User: What surface of the target does this nanobody cover? The target is an integron gene cassette protein, possibly just one domain of it, with this sequence: MQDVDQLPPVKQGLWFFAGVTTCHVHIVRHHTLYGTGDADDPPELARDREVECYYIRFDKPHTPVPWQDGGAALSLREAVFLAERRLGPVVCWAD

The starting nanobody is: QVQLQESGGGLVQAGGSLRLSCAASGNTFSRYDMGWYRQAPGKEREFVAAILYDGTTFYADSVKGRFTISRDNAKNTVYLQMNSLKPEDTAVYYCASFGGRYWGQGTQVTVSS

Structure prediction before any mutation:
Amino acid sequence: MQDVDQLPPVKQGLWFFAGVTTCHVHIVRHHTLYGTGDADDPPELARDREVECYYIRFDKPHTPVPWQDGGAALSLREAVFLAERRLGPVVCWAD
Amino acid sequence: QVQLQESGGGLVQAGGSLRLSCAASGNTFSRYDMGWYRQAPGKEREFVAAILYDGTTFYADSVKGRFTISRDNAKNTVYLQMNSLKPEDTAVYYCASFGGRYWGQGTQVTVSS
């Protein structure tokens, strides 16, 4: 996750915490989909996969870390959808 | 602390233009991401436009192509150029820093038909 936060985003947006506080959301393209590392998970979830993927990174007020984990997707379109579902109702993407 | 003061509001006919200014006090304005928001009577406050410290801009769909946000860090000022104004743009316009920390008092924009 730290290496993802060093990469430039492929998409930048704004989301609105509690409807009023403007915050950032980024979508970052990467080549590794990191697994859970949990032995109780199926191997396809537990293991890292070398596949083009898209991480959702966002900030919010009053947190000690600069970026929160918004999950990942295997396509930009799906990453946009998941970001909007998690951070909506309004997400404003840069052109 | 930072204080924000909006100016440039007024009454204008539909199709007209206005330029809003947001003057900031404080030493570190150039490090802030700034936005414009508006609130019409009886409606919730809505996002209009934003400009990041690196110059990246964002616009609500309702204002794209008509409004332009810009900043002048030497003057500690953010601008909103509003062209092709419509009656539905009538609102109190606020400037604010991201994270909700600093807000201006607002400036009224009224667009008559």
């Amino acid at each position: 996750m730290q290496d993802v936060d060093q990469l430039p985003p492929v998409k930048q947006g704004l989301w609105f915490f509690a409807g009023v506080t403007t915050c950032h959301v980024h979508i970052v393209r990467h080549h590794t989909l990191y697994g859970t590392g949990d032995a109780d998970d199926p191997p396809e979830l537990a293991r890292d996969r070398e596949v083009e993927c898209y991480y959702i990174r966002f900030d919010k007020p009053h947190t000690p870390v600069p970026w929160q984990d918004g999950g990942a997707a295997l396509s930009l379109r799906e990453a946009v959808f998941l970001a909007e579902r998690r951070l909506g109702p309004v997400v404003c993407w840069a052109d | 602390q930072v204080q924000l003061q909006e100016s440039g509001g007024g009454l204008v006919q539909a199709g007209g233009s206005l330029r809003l200014s947001c003057a900031a006090s404080g030493n570190t304005f150039s490090r802030y991401d700034m936005g414009w928001y508006r609130q019409a009577p009886g409606k919730e406050r809505e996002f209009v436009a934003a400009i990041l410290y690196d110059g990246t801009t964002f616009y609500a769909d309702s204002v794209k192509g008509r409004f332009t946000i810009s900043r002048d860090n030497a003057k500690n000022t953010v601008y909103l150029q509003m062209n092709s104004l419509k009656p539905e743009d009538t609102a109190v316009y606020y400037c604010a820093s991201f994270g909700g920390r600093y807000w201006g008092q607002g400036t009224q924009v009224t667009v008559s038909s």

Reply: It covers a patch of strands and the loop at the target's C-terminal end. Binder Phe58, in CDR2, lies across target Gln12, Gly13, Leu14, Cys92, Trp93 and Ala94, while framework Phe47 meets target Leu14, Phe16 and Cys92. In CDR3, Phe98 rests on target Leu14, Thr22 and His24, and Gly99 makes a backbone hydrogen bond with target Thr22. Binder Asp33 and Tyr37 hydrogen-bond to target His24 and Thr22 respectively, and binder Lys64 forms a salt bridge with target Asp95.

Numbering runs sequentially along each chain, with no antibody scheme. All structures and binding effects here are model predictions, with no experiment behind them.

User: What does L52S+F58Y+F98D do to the starting design?

Reply: Predicted affinity decreases. Binder Leu52 only grazes target Gln12 and His24, but the two phenylalanines cover much of the patch, and the variant has no reliable placement. Adding a hydroxyl at 58 or a charge at 98 could disturb nonpolar packing, though the three swaps cannot be separated. The start remains the working design.

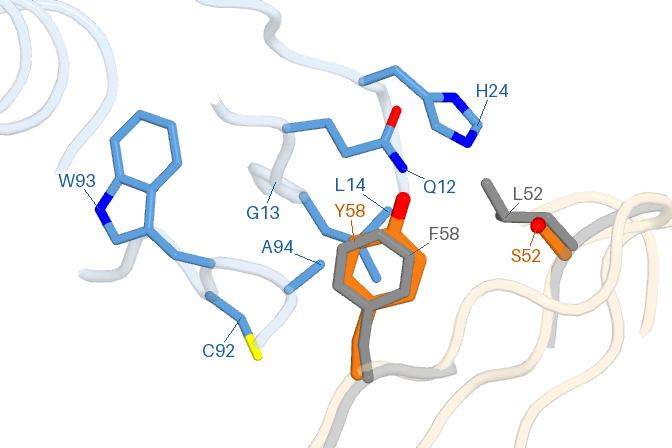
F58Y and L52S near target Gln12, Leu14, His24 and Trp93, with old side chains gray, new ones orange and target residues blue. Here and below, any dashes link polar atoms that lie close in one sampled model; a bond that most other predictions lack is treated as absent in the text.

User: What about G99M, in CDR3?

Reply: This is expected to be a stronger binder. Methionine keeps glycine's backbone hydrogen bond to target Thr22 and adds a long, flexible side chain that reaches target Cys23 and the loop residues Asp59, Lys60 and Pro61. That extra packing probably outweighs the loss of binder Phe47's contact with target Cys92. G99M enters the working design.

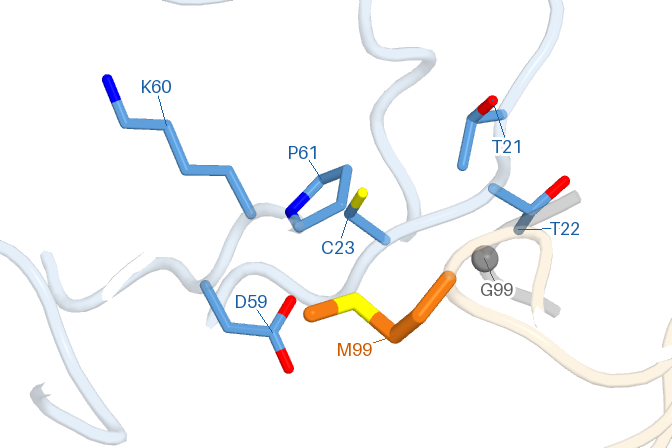
G99M with target Thr22, Cys23, Asp59, Lys60 and Pro61.

User: And G100F, next door?

Reply: It underperforms badly in silico. Binder Gly100 just brushes target Thr21, whereas phenylalanine lies against target Val20 and Thr21, so the added contacts do not explain the result. Perhaps the loop needs glycine's backbone freedom, or the ring crowds it. Gly100 stays.

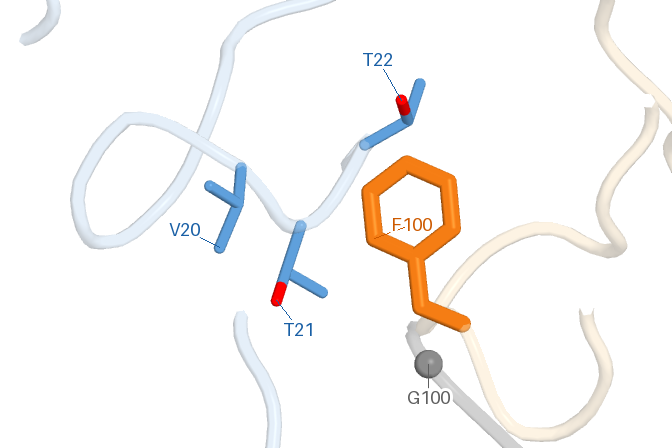
G100F beside target Val20, Thr21 and Thr22.

User: How does F58N fare in CDR2?

Reply: Predicted affinity decreases sharply. The binder's phenylalanine bridges the target strand at Gly13 and Leu14 and the loop from Cys92 to Ala94. With asparagine, the model finds no convincing arrangement of the complex. A small polar amide is probably a poor substitute for that broad nonpolar face, and Phe58 is retained.

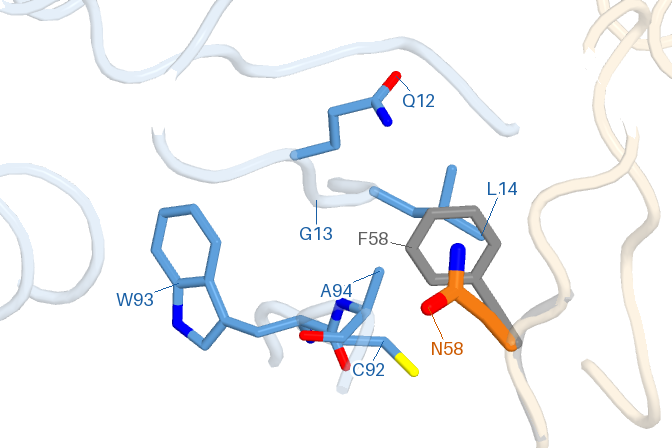
F58N laid onto the earlier design's pose, near target Gly13, Leu14, Cys92, Trp93 and Ala94.

User: What happens with F98L in CDR3?

Reply: The design outperforms the working design in silico. Leucine gives up phenylalanine's contact with target Leu14 but still sits against target Thr22 and His24, and binder Met99 now reaches His24 too. A more compact hydrophobic side chain may let the two neighbors settle together on the strand. The working design now carries F98L and G99M.

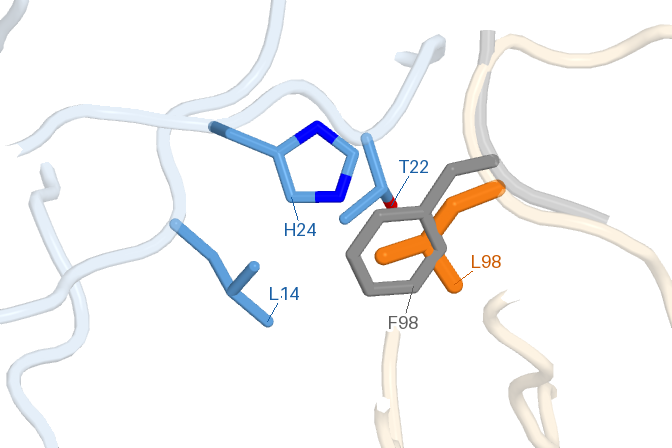
F98L with target Leu14, Thr22 and His24.

User: And L98G at the same position?

Reply: That is expected to be a much weaker binder. Glycine removes the side chain that covers target Thr22 and His24, and no dependable binding mode emerges. It likely leaves a gap and loosens CDR3, so the benefit of leucine over phenylalanine does not extend to ever smaller residues. Leu98 stays.

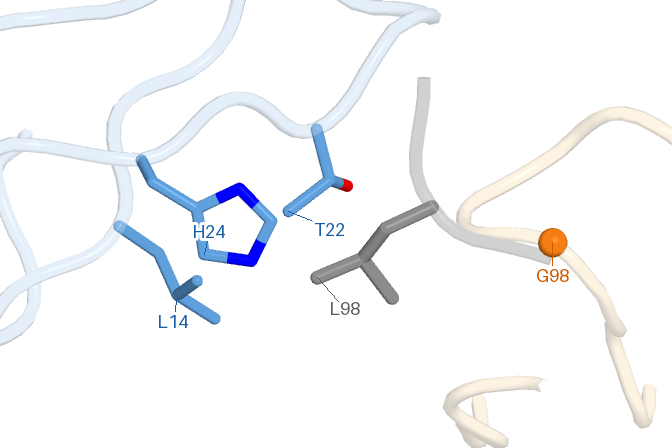
L98G near target Leu14, Thr22 and His24.

User: What does D33L do in CDR1?

Reply: Predicted affinity decreases by a wide margin. Binder Asp33 hydrogen-bonds to target His24, which leucine's side chain cannot do, and the variant's position on the target is uncertain. The histidine seems to need a polar partner alongside its nonpolar neighbors. The working design keeps Asp33.

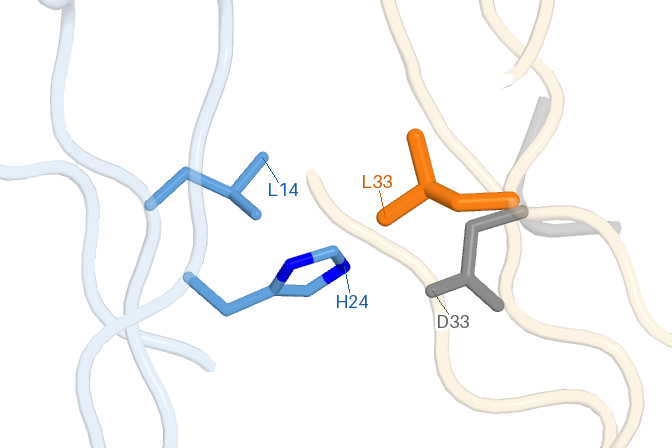
D33L laid onto the earlier design's pose, near target Leu14 and His24.

User: How about Y59F in CDR2?

Reply: Predicted affinity is essentially unchanged. Tyrosine and phenylalanine at binder position 59 both make only glancing contact with target Cys92, so the hydroxyl appears to matter little here. The swap is not carried forward from this design.

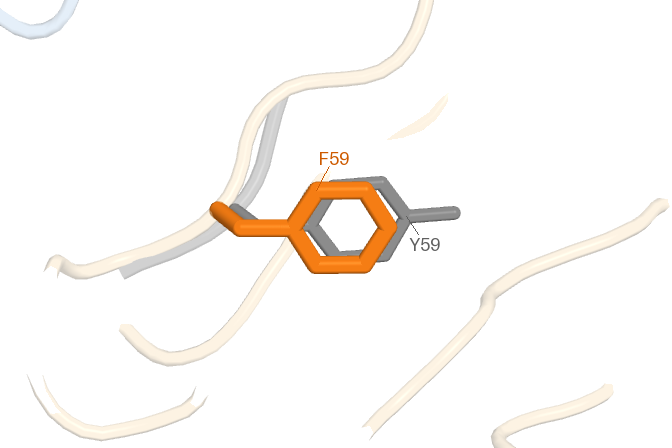
Y59F, with no target residue close enough to be drawn.

User: What comes of M99N?

Reply: It underperforms in silico. Binder Met99 has its backbone bond to target Thr22 and packs against target Cys23, His24 and Asp59 through Pro61, while asparagine holds no consistent contact. Binder Asp33 and Leu98 also lose their interactions with target His24. Since even glycine makes the backbone bond, the short polar side chain may be shifting the loop as well as giving up packing. Met99 remains.

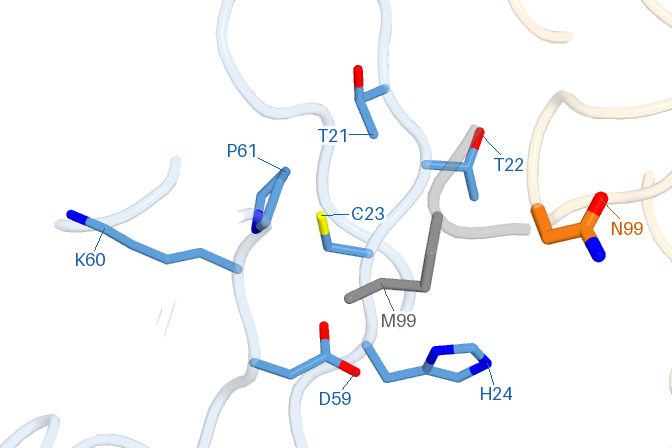
M99N with target Thr22, Cys23, His24 and the Asp59 to Pro61 loop.

User: What is the prediction for F58S?

Reply: A far weaker binder is expected. Serine is too short to replace a ring that spans target Gln12 to Leu14 and Cys92 to Ala94, and the model cannot place the variant with confidence. As with asparagine, lost nonpolar coverage is the likely cause. The working design is unchanged.

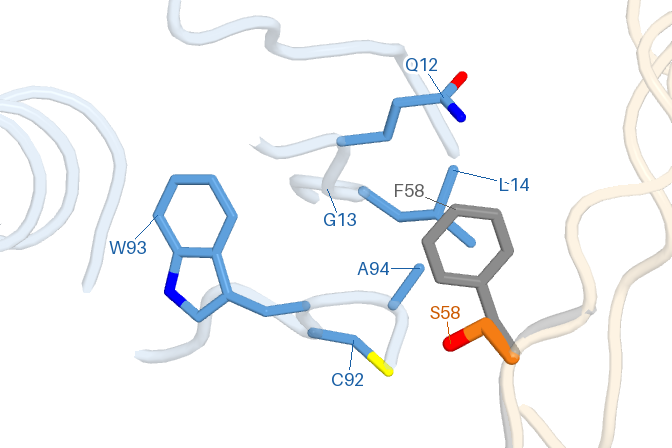
F58S laid onto the earlier design's pose, near target Gln12, Leu14, Cys92 and Trp93.

User: And L52T+T56V+Y59F, all in CDR2?

Reply: Predicted affinity increases. Binder Thr56 hydrogen-bonds to target Gln12 in the working design, and the similarly shaped valine packs against that residue instead. Binder Thr52 drops leucine's faint contacts with target Gln12 and His24, while Phe59 still skims target Cys92.

Y59F alone makes no clear difference, which points toward the other two swaps, but neither is tested alone. Valine may suit the nonpolar part of the glutamine side chain. All three join the working design.

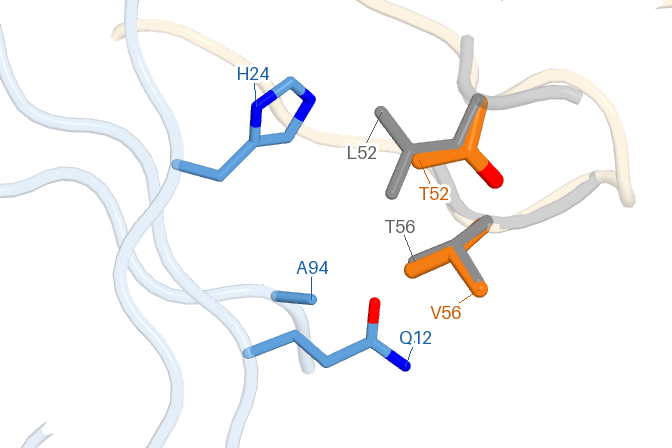
T56V and L52T with target Gln12, His24 and Ala94.

User: What does F58H give?

Reply: It underperforms heavily in silico. Histidine offers a flat ring, but a smaller and more polar one than the phenylalanine lying over target Leu14, Trp93 and their neighbors. The predicted complex is unreliable, suggesting that this spot needs hydrophobic character as well as a ring's shape. Phe58 stays.

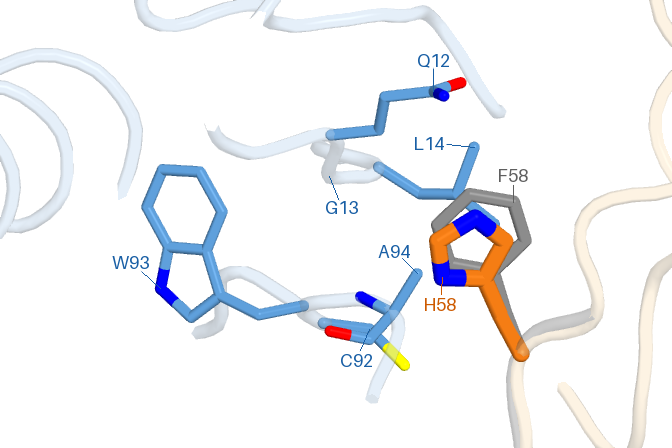
F58H laid onto the earlier design's pose, near target Gly13, Leu14, Trp93 and Ala94.

User: How does F58Q+L98Q+M99K compare?

Reply: Predicted affinity decreases steeply. Polar or charged groups replace binder Phe58 over target Leu14 and Trp93, Leu98 over target Thr22 and His24, and Met99 against the target's Asp59 to Pro61 loop. No trustworthy pose results, so there is no evidence that the new lysine pairs with target Asp59. Lost hydrophobic packing is plausible, but no single swap can be blamed, and none is kept.

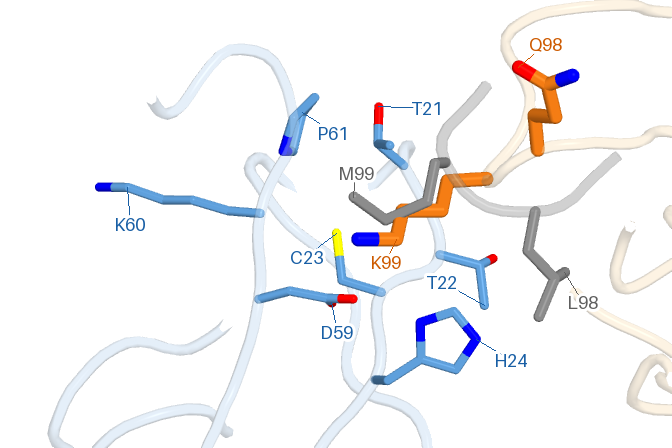
M99K and L98Q laid onto the earlier design's pose, near target Thr22, His24, Asp59 and Lys60.

User: What about L98N by itself?

Reply: This design is expected to bind much more weakly. Asparagine is close to leucine in size, yet it keeps no stable contact where leucine covers target Thr22 and His24. Binder Met99 gains packing on target Thr22 but loses target Cys23, Asp59 and Lys60. Position 98 therefore seems to need a nonpolar side chain, partly to position its neighbor. Leu98 is retained.

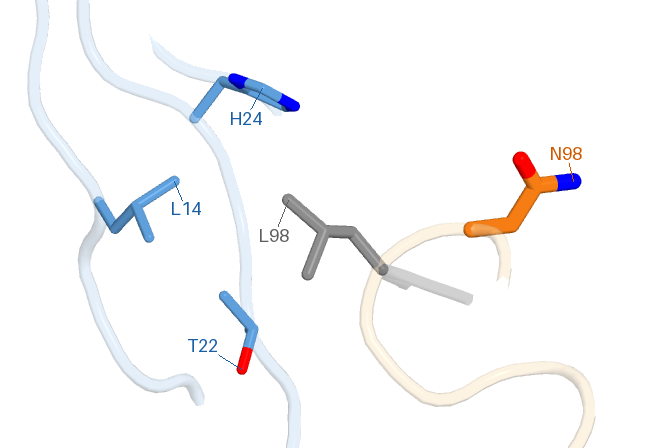
L98N with target Leu14, Thr22 and His24.

User: And F58N+L98T+M99K?

Reply: It underperforms markedly in silico. The swaps replace the binder side chains covering target Leu14, Thr22, His24 and Pro61, and the model settles on no credible complex. F58N alone is very costly in an earlier design and could account for this, leaving the effects of threonine and lysine unresolved. The working design stands.

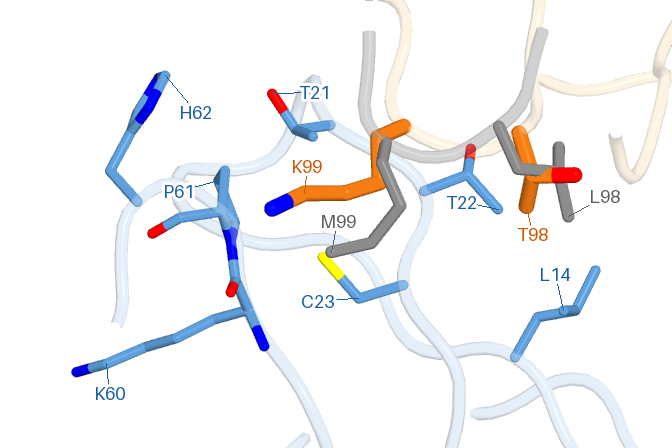
M99K and L98T laid onto the earlier design's pose, near target Leu14, Thr22, Lys60 and Pro61.

User: What happens with V56L+F59Y+L98K?

Reply: Predicted affinity decreases greatly. The swaps enlarge the binder residue against target Gln12, restore a hydroxyl near target Cys92, and put a charge where leucine meets target Thr22 and His24. The new contacts cannot be assigned reliably. Lysine is the likeliest culprit, given the result with asparagine at 98, but V56L may contribute. None is adopted.

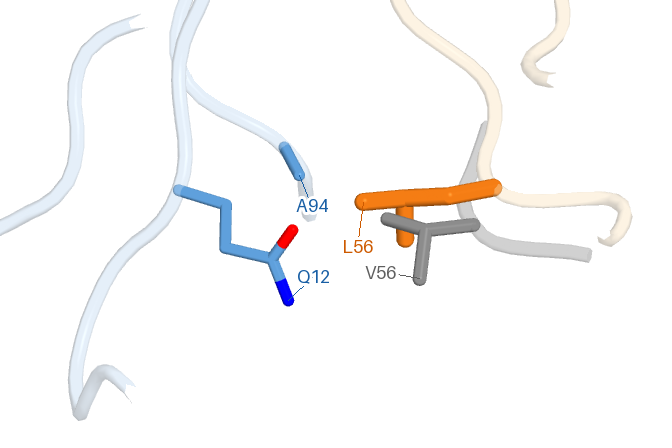
V56L with target Gln12 and Ala94.

User: Which design comes out best overall?

Reply: The one carrying L52T+T56V+Y59F+F98L+G99M. It is expected to be a much stronger binder than the start, although confidence in its modelled interface is only moderate. Its sequence is: QVQLQESGGGLVQAGGSLRLSCAASGNTFSRYDMGWYRQAPGKEREFVAAITYDGVTFFADSVKGRFTISRDNAKNTVYLQMNSLKPEDTAVYYCASLMGRYWGQGTQVTVSS

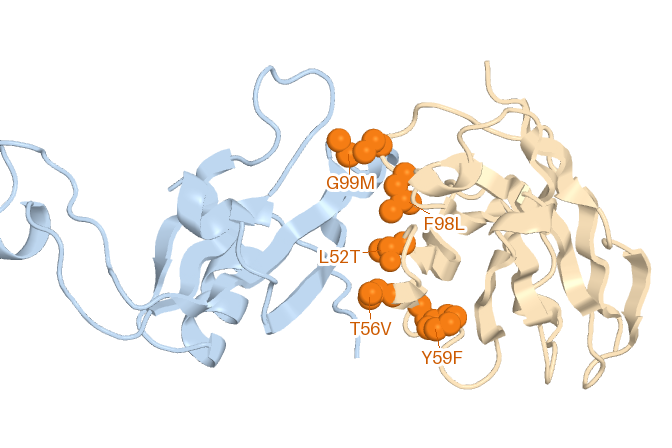
The whole final complex, with the target pale blue, the binder pale orange and side chains that differ from the start as orange spheres.

User: So what does this target want from a binder?

Reply: The predictions favor two hydrophobic anchors supported by hydrogen bonds. One is binder Phe58, spanning the target's Gln12 to Leu14 strand and Cys92 to Ala94 loop. The other is the CDR3 pair: a compact nonpolar Leu98 on target Thr22 and His24, and a long Met99 that bonds through its backbone to Thr22 and reaches the target's Asp59 to Pro61 loop.

Around these, they favor keeping binder Asp33 as a polar partner for target His24. Binder Tyr37, bonded to target Thr22, and Phe47, on target Leu14 and Phe16, persist but are never varied. Binder Thr52 and Val56 are supported only as part of a combination, and position 59 accepts tyrosine or phenylalanine.

The changes to avoid, on these predictions, are small or polar residues at binder position 58, glycine or a polar residue at 98, asparagine at 99, leucine at 33 and a bulky ring in place of Gly100.